Engineer: The target is a bacterial CARD domain-containing protein: MEQREIELIEQLVGQDSEINALWNQHNEFKKLIDKMEAKSYLSDTETQEVKELKKKKLAGKTKLQALLDKHK

The starting antibody Fv is: VH: EVKLVESGGGLVQPGGSLRLSCATSGFTFSKYAMAWVRQPPGKALEWLAFIGGEILSDTTDYSASVKGRFTISRDNSQSILYLQMNTLRAEDSATYYCARTKSITQPGLYWGQGTLVTVSA VL: QVLMTQTPLSLPVSLGDQASISCRSSQSLLTYLGFNYLEWYLQKPGQSPKLLIYKVSDRFSGVPDRFSGSGSGTDFTLKISRVEAEDLGVYYCFQEYKNKYTFGGGTKLEIK

In silico complex, binder last:
């Protein structure tokens, strides 16, 4: 996320419930991915789970960016 | 440092009016939503009103308990939040807090110290 | 309108005890993306409320790990594993939805 986008989110999480939800989702996926990738070893199943989490994270980030663009 | 300082509380008769102020500093006031919350002595916290930042054109919302009697407003040039309270009743006696809504770095409400309003005959 | 019901209203404890506080909402707080907008505040005597827990289980900066939050949907719990004197006061659960806020009725944590 770029700094300008973070500054918009900073203003909007307290007053736009959809942006707040997408921001929370972004952070929860990031937290799960970081926890999985901090392990010294991932099974094939765990590697596939991380790929799916990253795909969902990207989809949510894209939607979040589209909503932020409406405030630019 | 973020600071919220409420003022304008005092003693008022039933049916009277009072205007509370919340002076703010340490953040760009106009960019953030703000709220008023009250607490009667020895009782629970009660949300009263919300006002959006400039990005939402200062839109407002109210709890049912005060809608039509109280008006939230803001002066973005002076960084002051207001609560105009009309038709006051004994049940409006409380400590009144202003709050800034959450941000990325402050995940919950950020509260002032409160100002006491007493509605008594 | 979401209603928040806390139990117990008063919780007398000895220092070092575990404490458990329940918060129940009249509607599920689960958002369309699977989050719950549920926070816990502590109000110490003579002070304004202070954030303890947000998003059900995330501790705010400086909050000791003896505080833990859990739950989902309509039922939420705050636990304090070993109560200390600084933990005494009134605990409130809190929800926000579309710029409307609701606090629970409060739970006073006090010494037996």
């Amino acid at each position: 996320m770029e700094q300008r986008e973070i500054e918009l989110i900073e203003q909007l999480v307290g007053q736009d419930s959809e942006i707040n939800a997408l921001w929370n989702q972004h952070n929860e996926f990031k937290k799960l991915i970081d926890k999985m990738e901090a392990k010294s070893y991932l099974s094939d199943t765990e590697t596939q789970e991380v790929k799916e989490l990253k795909k969902k994270k990207l989809a949510g980030k894209t939607k979040l960016q589209a909503l932020l663009d409406k405030h630019k | 440092e973020v600071k919220l300082v409420e003022s304008g509380g005092g003693l008022v008769q039933p049916g009277g009016s009072l205007r509370l102020s919340c002076a703010t500093s340490g953040f760009t006031f106009s960019k953030y939503a703000m709220a008023w919350v009250r607490q009667p002595p020895g009782k629970a916290l009660e949300w009263l009103a919300f006002i959006g930042g400039e990005i939402l054109s200062d839109t407002t919302d109210y709890s049912a308990s005060v809608k039509g009697r109280f008006t939230i407003s803001r002066d973005n040039s002076q960084s002051i939040l207001y609560l105009q309270m009309n038709t006051l009743r004994a049940e409006d006696s409380a400590t009144y807090y202003c709050a800034r809504t959450k941000s990325i770095t402050q995940p919950g409400l950020y509260w002032g110290q409160g100002t006491l309003v007493t509605v008594s005959a | 309108q979401v209603l928040m019901t806390q139990t117990p209203l008063s919780l007398p404890v000895s220092l070092g005890d575990q404490a458990s506080i329940s918060c129940r909402s009249s509607q599920s707080l689960l958002t369309y993306l699977g989050f719950n907008y549920l926070e816990w505040y502590l109000q110490k005597p003579g002070q304004s409320p202070k954030l303890l827990i947000y998003k059900v289980s995330d501790r705010f900066s400086g909050v000791p790990d003896r505080f833990s939050g859990s739950g989902s949907g309509t039922d939420f719990t705050l636990k304090i594993s070993r109560v200390e004197a600084e933990d005494l006061g009134v605990y409130y659960c809190f929800q926000e939805y579309k710029n409307k806020y609701t606090f629970g009725g409060g739970t006073k944590l006090e010494i037996k």

Where do they meet?

Analyst: Mainly along target residues 9 to 28, where two helices flank the G14–D16 loop. The heavy chain covers the first helix and loop, the light chain the second helix. H: and L: mark those chains, each numbered sequentially; unprefixed residues are the target's. All structures and binding effects here are computed, not measured.

Engineer: The first trial uses that design as the template. Good or bad for predicted binding: H:K31Q+H:I55M+H:T101S+L:N99L?

Analyst: Very bad. In the template, H:K31 touches Q11 and hydrogen-bonds to Q15 through its backbone, H:I55 meets L12 and H71, H:T101 meets G14, and L:N99 grazes the loop. The variant has no reliable pose, and no single edit can be blamed.

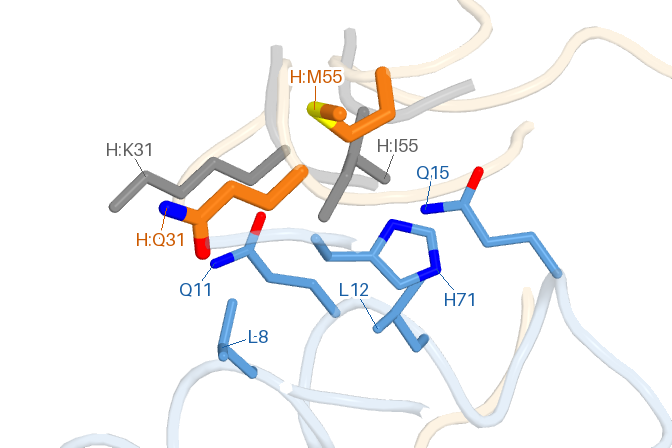
H:I55M and H:K31Q overlaid on the template's pose near Q11, L12, Q15 and H71, with old side chains gray, new ones orange and target residues blue. Here and below, any dashes link polar atoms that lie close in one sampled model; the text goes by what most predictions agree on, which may be fewer bonds.

Engineer: Assume L:L33F is introduced. Is binding predicted to drop?

Analyst: Yes. Leucine lies against A21, L22 and Q25; phenylalanine keeps only Q25. Despite gains at Q11 and S17, E10 loses its H:Y32 packing and H:S103 hydrogen bond. The ring may fit poorly among these neighbours.

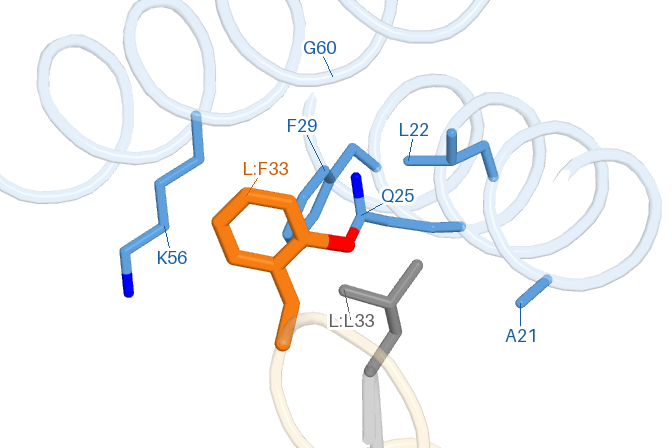
L:L33F near A21, L22 and Q25.

Engineer: Categorise H:A33N: predicted to enhance affinity, reduce it, or neither?

Analyst: To reduce it sharply. Alanine sits against Q15, and asparagine yields no dependable pose. There is perhaps little room for anything larger.

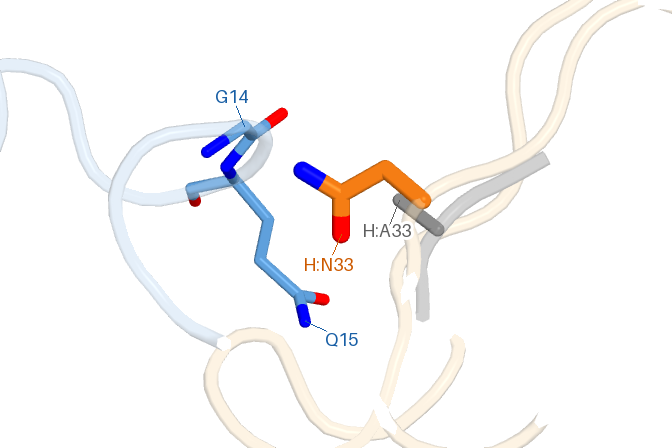
H:A33N overlaid on the template's pose beside G14 and Q15.

Engineer: Is L:Y32F predicted to be good or bad?

Analyst: Neither, so the template stays. Tyrosine rests on E18; phenylalanine adds A21 and L22, while H:S103 loses its hydrogen bond to E10. The hydroxyl seems dispensable here.

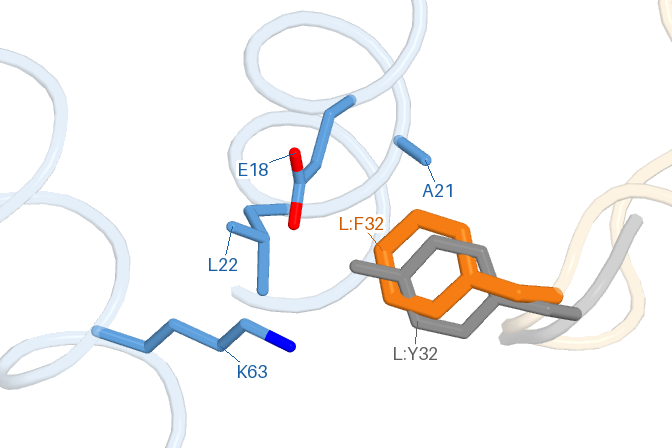
L:Y32F near E18, A21 and L22.

Engineer: With H:T105D, is binding expected to fall?

Analyst: Yes, steeply. Threonine only brushes E10, and aspartate leaves the pose uncertain. Repulsion between two carboxylates is a plausible cause.

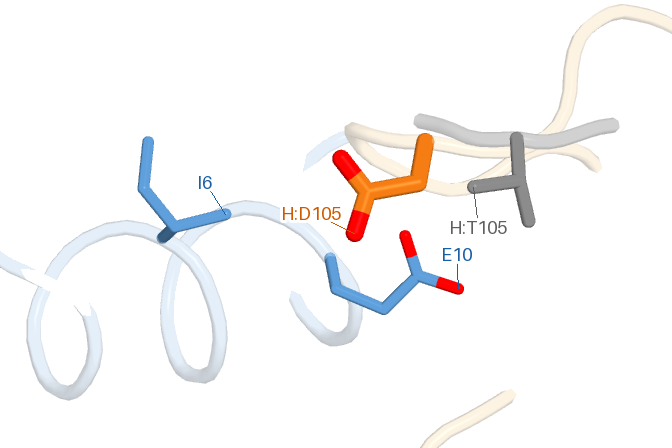
H:T105D overlaid on the template's pose near I6 and E10.

Engineer: How do the predictions categorise L:F35R?

Analyst: Strongly affinity-reducing. The ring lies across N24, Q25 and E28. Arginine might pair with E28, but no credible pose emerges, suggesting this helix face prefers a flat, uncharged partner.

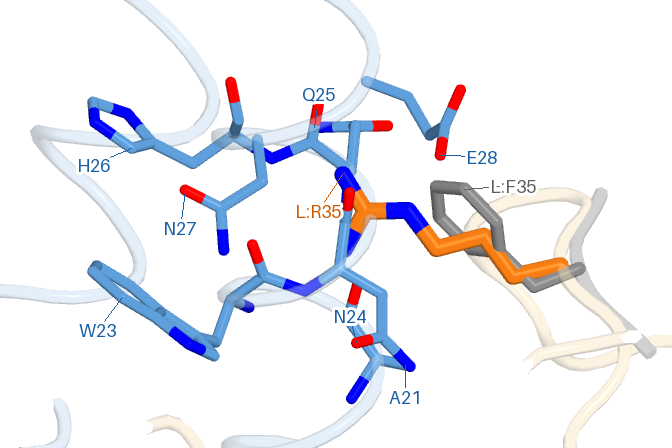
L:F35R overlaid on the template's pose near N24, Q25 and E28.

Engineer: Good or bad in the models: H:Y32F+H:L56S+L:F35L+L:N99A?

Analyst: Very bad. The edits remove the hydroxyl H:Y32 offers E10 and shrink H:L56 at Q15, L:F35 on the second helix and L:N99 by the loop. Without a settled pose, their effects can't be separated.

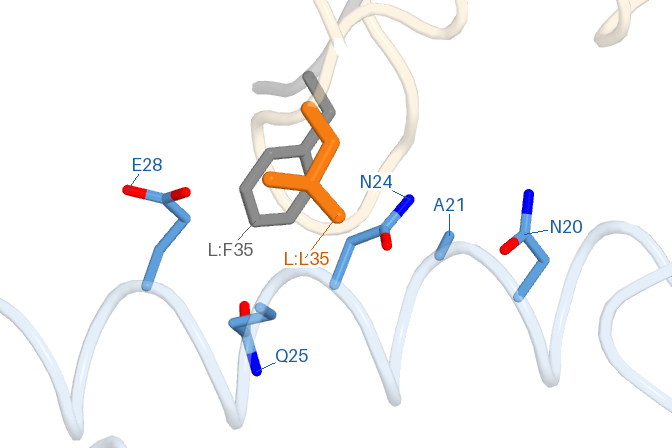
L:F35L overlaid on the template's pose near N24, Q25 and E28.

Engineer: Suppose H:F50W+H:L56F+L:Y32F+L:Y37L. Does predicted binding drop?

Analyst: It does. H:F50 and H:L56 both grow beside Q15, L:Y37 gives up the hydroxyl bonded to A21's backbone, and the pose becomes unclear. L:Y32F, at E18, is neutral alone, so suspicion falls on the others or the combination.

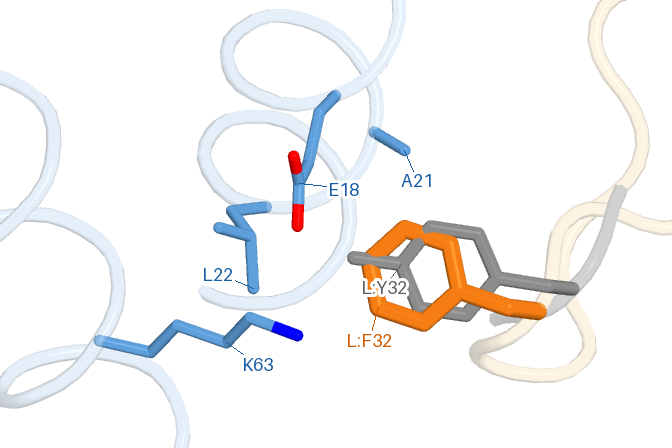
L:Y32F beside E18, A21, L22 and K63.

Engineer: Which predicted category fits H:S57G+H:T101A+H:K102R+H:T105S?

Analyst: Strongly affinity-reducing. H:S57 has no lasting contact, while the other three line G14, V13 and, faintly, E10. Trimming two threonines might loosen CDR-H3, but there is no trustworthy pose to show it.

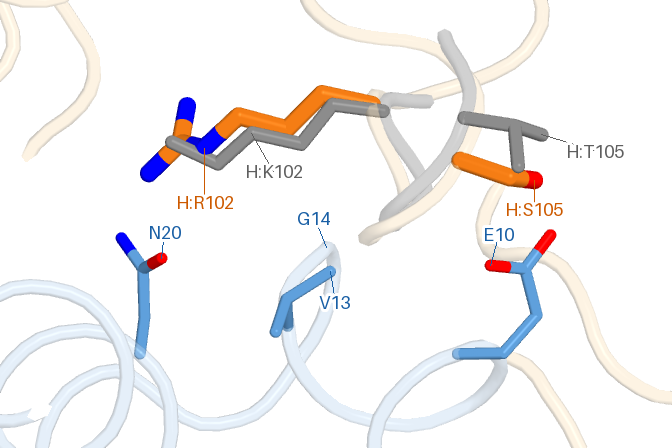
H:K102R and H:T105S overlaid on the template's pose near E10, V13, G14 and N20.

Engineer: Is H:Y32Q good or bad for modelled binding?

Analyst: Very bad. Tyrosine both presses against E10 and hydrogen-bonds to it. Glutamine can donate a hydrogen bond too, yet gives no convincing pose, so the ring's reach or rigidity may matter.

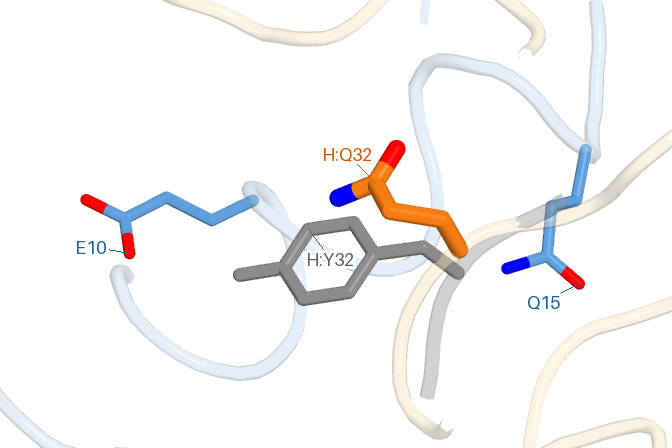
H:Y32Q near E10 and Q15.

Engineer: Assume H:S103M. Is binding predicted to weaken?

Analyst: Yes, greatly, with no stable pose. Serine touches and hydrogen-bonds to E10. That bond also disappears with L:Y32F at no net cost, so methionine's bulk is the likelier problem.

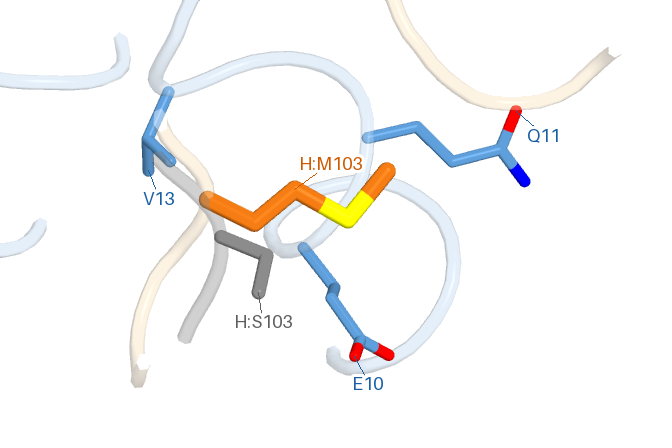
H:S103M near E10, Q11 and V13.

Engineer: Categorise the predicted effect of H:K102R+H:I104L+L:L33F+L:Y37N.

Analyst: Affinity-enhancing; this becomes the template. Where lysine only touches V13, H:R102 also hydrogen-bonds to its backbone and reaches N20. H:L104 trades I9 for V13, keeping E10 and W23. L:F33 gives up A21 but holds L22 and Q25, adding a backbone hydrogen bond to Q25. L:N37 loses the bond to A21 and just skims N20. Elsewhere, L:K98 and L:N99 gain hydrogen bonds to S17 and Q15, while H:S103 loses its bond to E10.

L:L33F alone lowers predicted binding, so context apparently matters, and no one edit earns the credit.

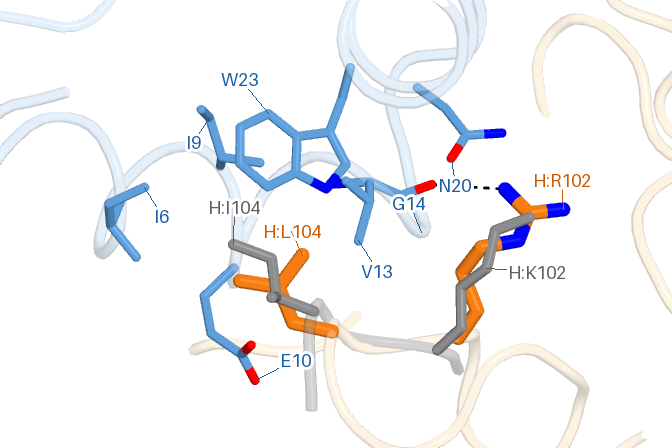
H:I104L and H:K102R near I9, E10, V13, N20 and W23.

Engineer: Good or bad for predicted binding: H:T101R+H:R102K+H:L109I+L:F33L?

Analyst: Very bad, with no reliable pose. Two edits undo the residues just placed at V13 and Q25, and H:L109 has no regular target contact. Arginine at H:101 could crowd G14, though nothing isolates that.

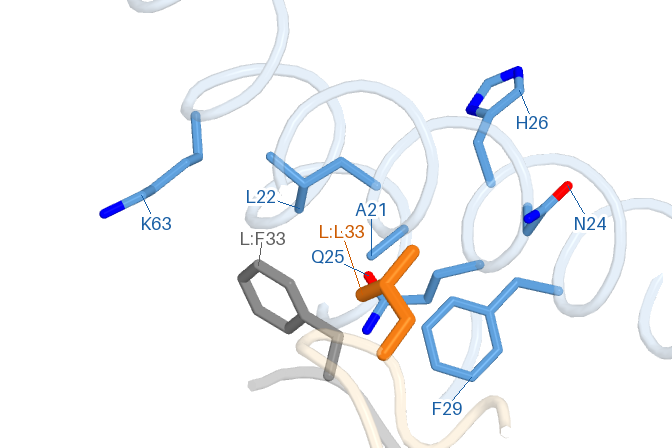
L:F33L overlaid on the template's pose near L22, Q25 and F29.

Engineer: If L:T31L is introduced, does expected binding drop?

Analyst: No, it is predicted to rise, and the edit joins the template. Threonine scarcely reaches A21; leucine settles against it, plausibly covering its methyl group. H:T101 also gains a hydrogen bond to G14's backbone, H:R102 gains one to N20, and H:I55 reaches Q11, hinting at a snugger fit overall.

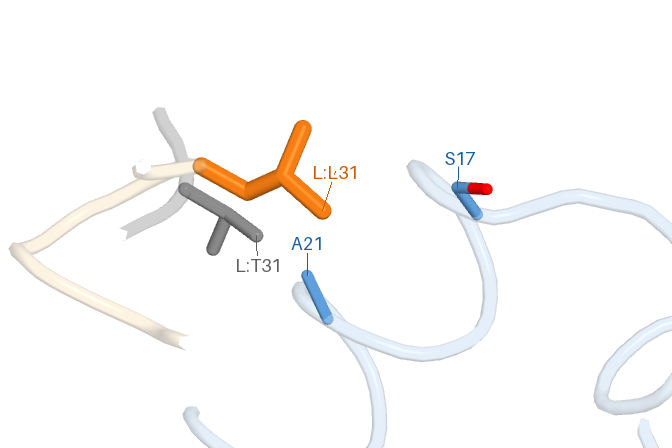
L:T31L beside S17 and A21.

Engineer: Where do the predictions place H:F50Y+H:S103G+L:L31Q+L:F35L?

Analyst: As strongly affinity-reducing. H:F50 and H:S103 only graze Q15 and V13. L:L31Q puts a polar group by A21, and L:F35L removes the ring spanning A21, N24 and Q25. The pose is unresolved, so any could contribute.

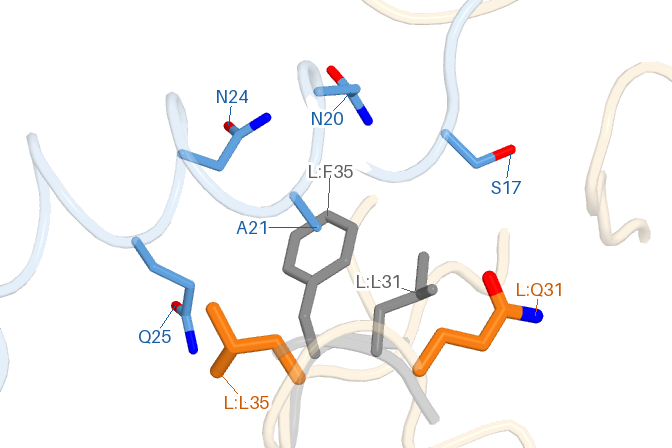
L:F35L and L:L31Q overlaid on the template's pose near A21, N24 and Q25.

Engineer: And H:K31T+H:L56T+H:R102S+L:Y97L, predicted good or bad?

Analyst: Very bad, again without a dependable pose. Side chains shorten at Q11 and Q15, and L:Y97 loses its ring near S17. Serine probably can't span V13 and N20 as H:R102 does, but that is only one candidate cause.

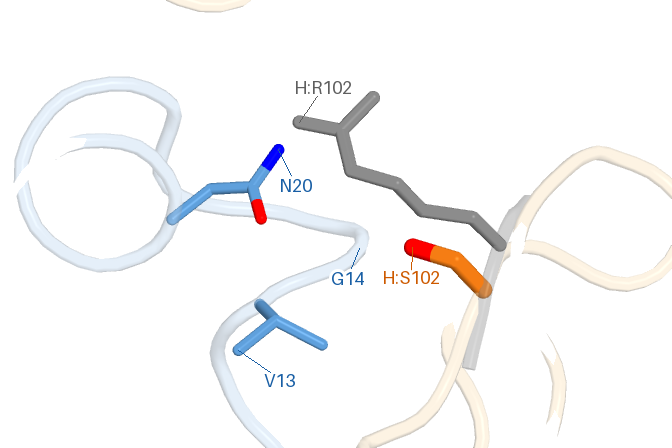
H:R102S near V13, G14 and N20.

Engineer: Which design is best overall?

Analyst: The one carrying H:K102R+H:I104L+L:T31L+L:L33F+L:Y37N, predicted to bind far better than the start, with a confidently modelled interface: VH: EVKLVESGGGLVQPGGSLRLSCATSGFTFSKYAMAWVRQPPGKALEWLAFIGGEILSDTTDYSASVKGRFTISRDNSQSILYLQMNTLRAEDSATYYCARTRSLTQPGLYWGQGTLVTVSA VL: QVLMTQTPLSLPVSLGDQASISCRSSQSLLLYFGFNNLEWYLQKPGQSPKLLIYKVSDRFSGVPDRFSGSGSGTDFTLKISRVEAEDLGVYYCFQEYKNKYTFGGGTKLEIK

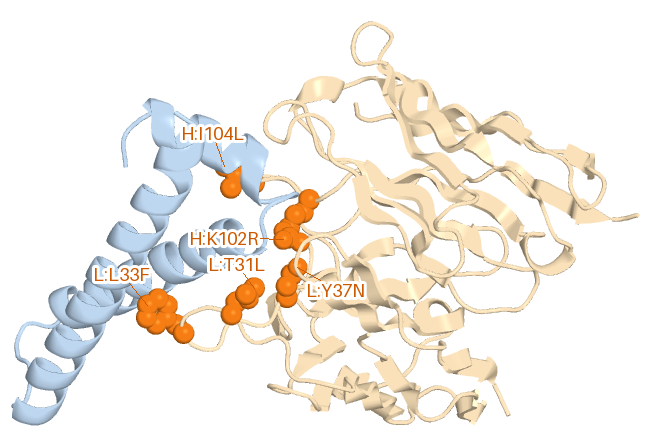
The final complex, target pale blue and binder pale orange, with changed side chains as orange spheres.

Engineer: What does this target want from a binder?

Analyst: The predictions favor hydrogen bonds around its loop and hydrophobic cover on its helices. H:R102 provides a long donor for V13 and N20, H:T101 bonds to G14, and the backbones of H:K31 and H:G53 hold Q15, helped by L:N99. L:E96 and L:K98 bond to S17.

On the helices, they favor aliphatic side chains at H:55 for L12, H:104 for V13 and W23, and L:31 for A21. Rings suit L:32 over E18 and L22, and L:35 over N24 and Q25. Alongside its companion edits, L:F33 extends to F29, K56 and G60.

They disfavor enlarging H:A33 or H:S103, an acid at H:105 near E10, arginine at L:35, and glutamine at H:32, although H:Y32 has no clear target contact in the final model.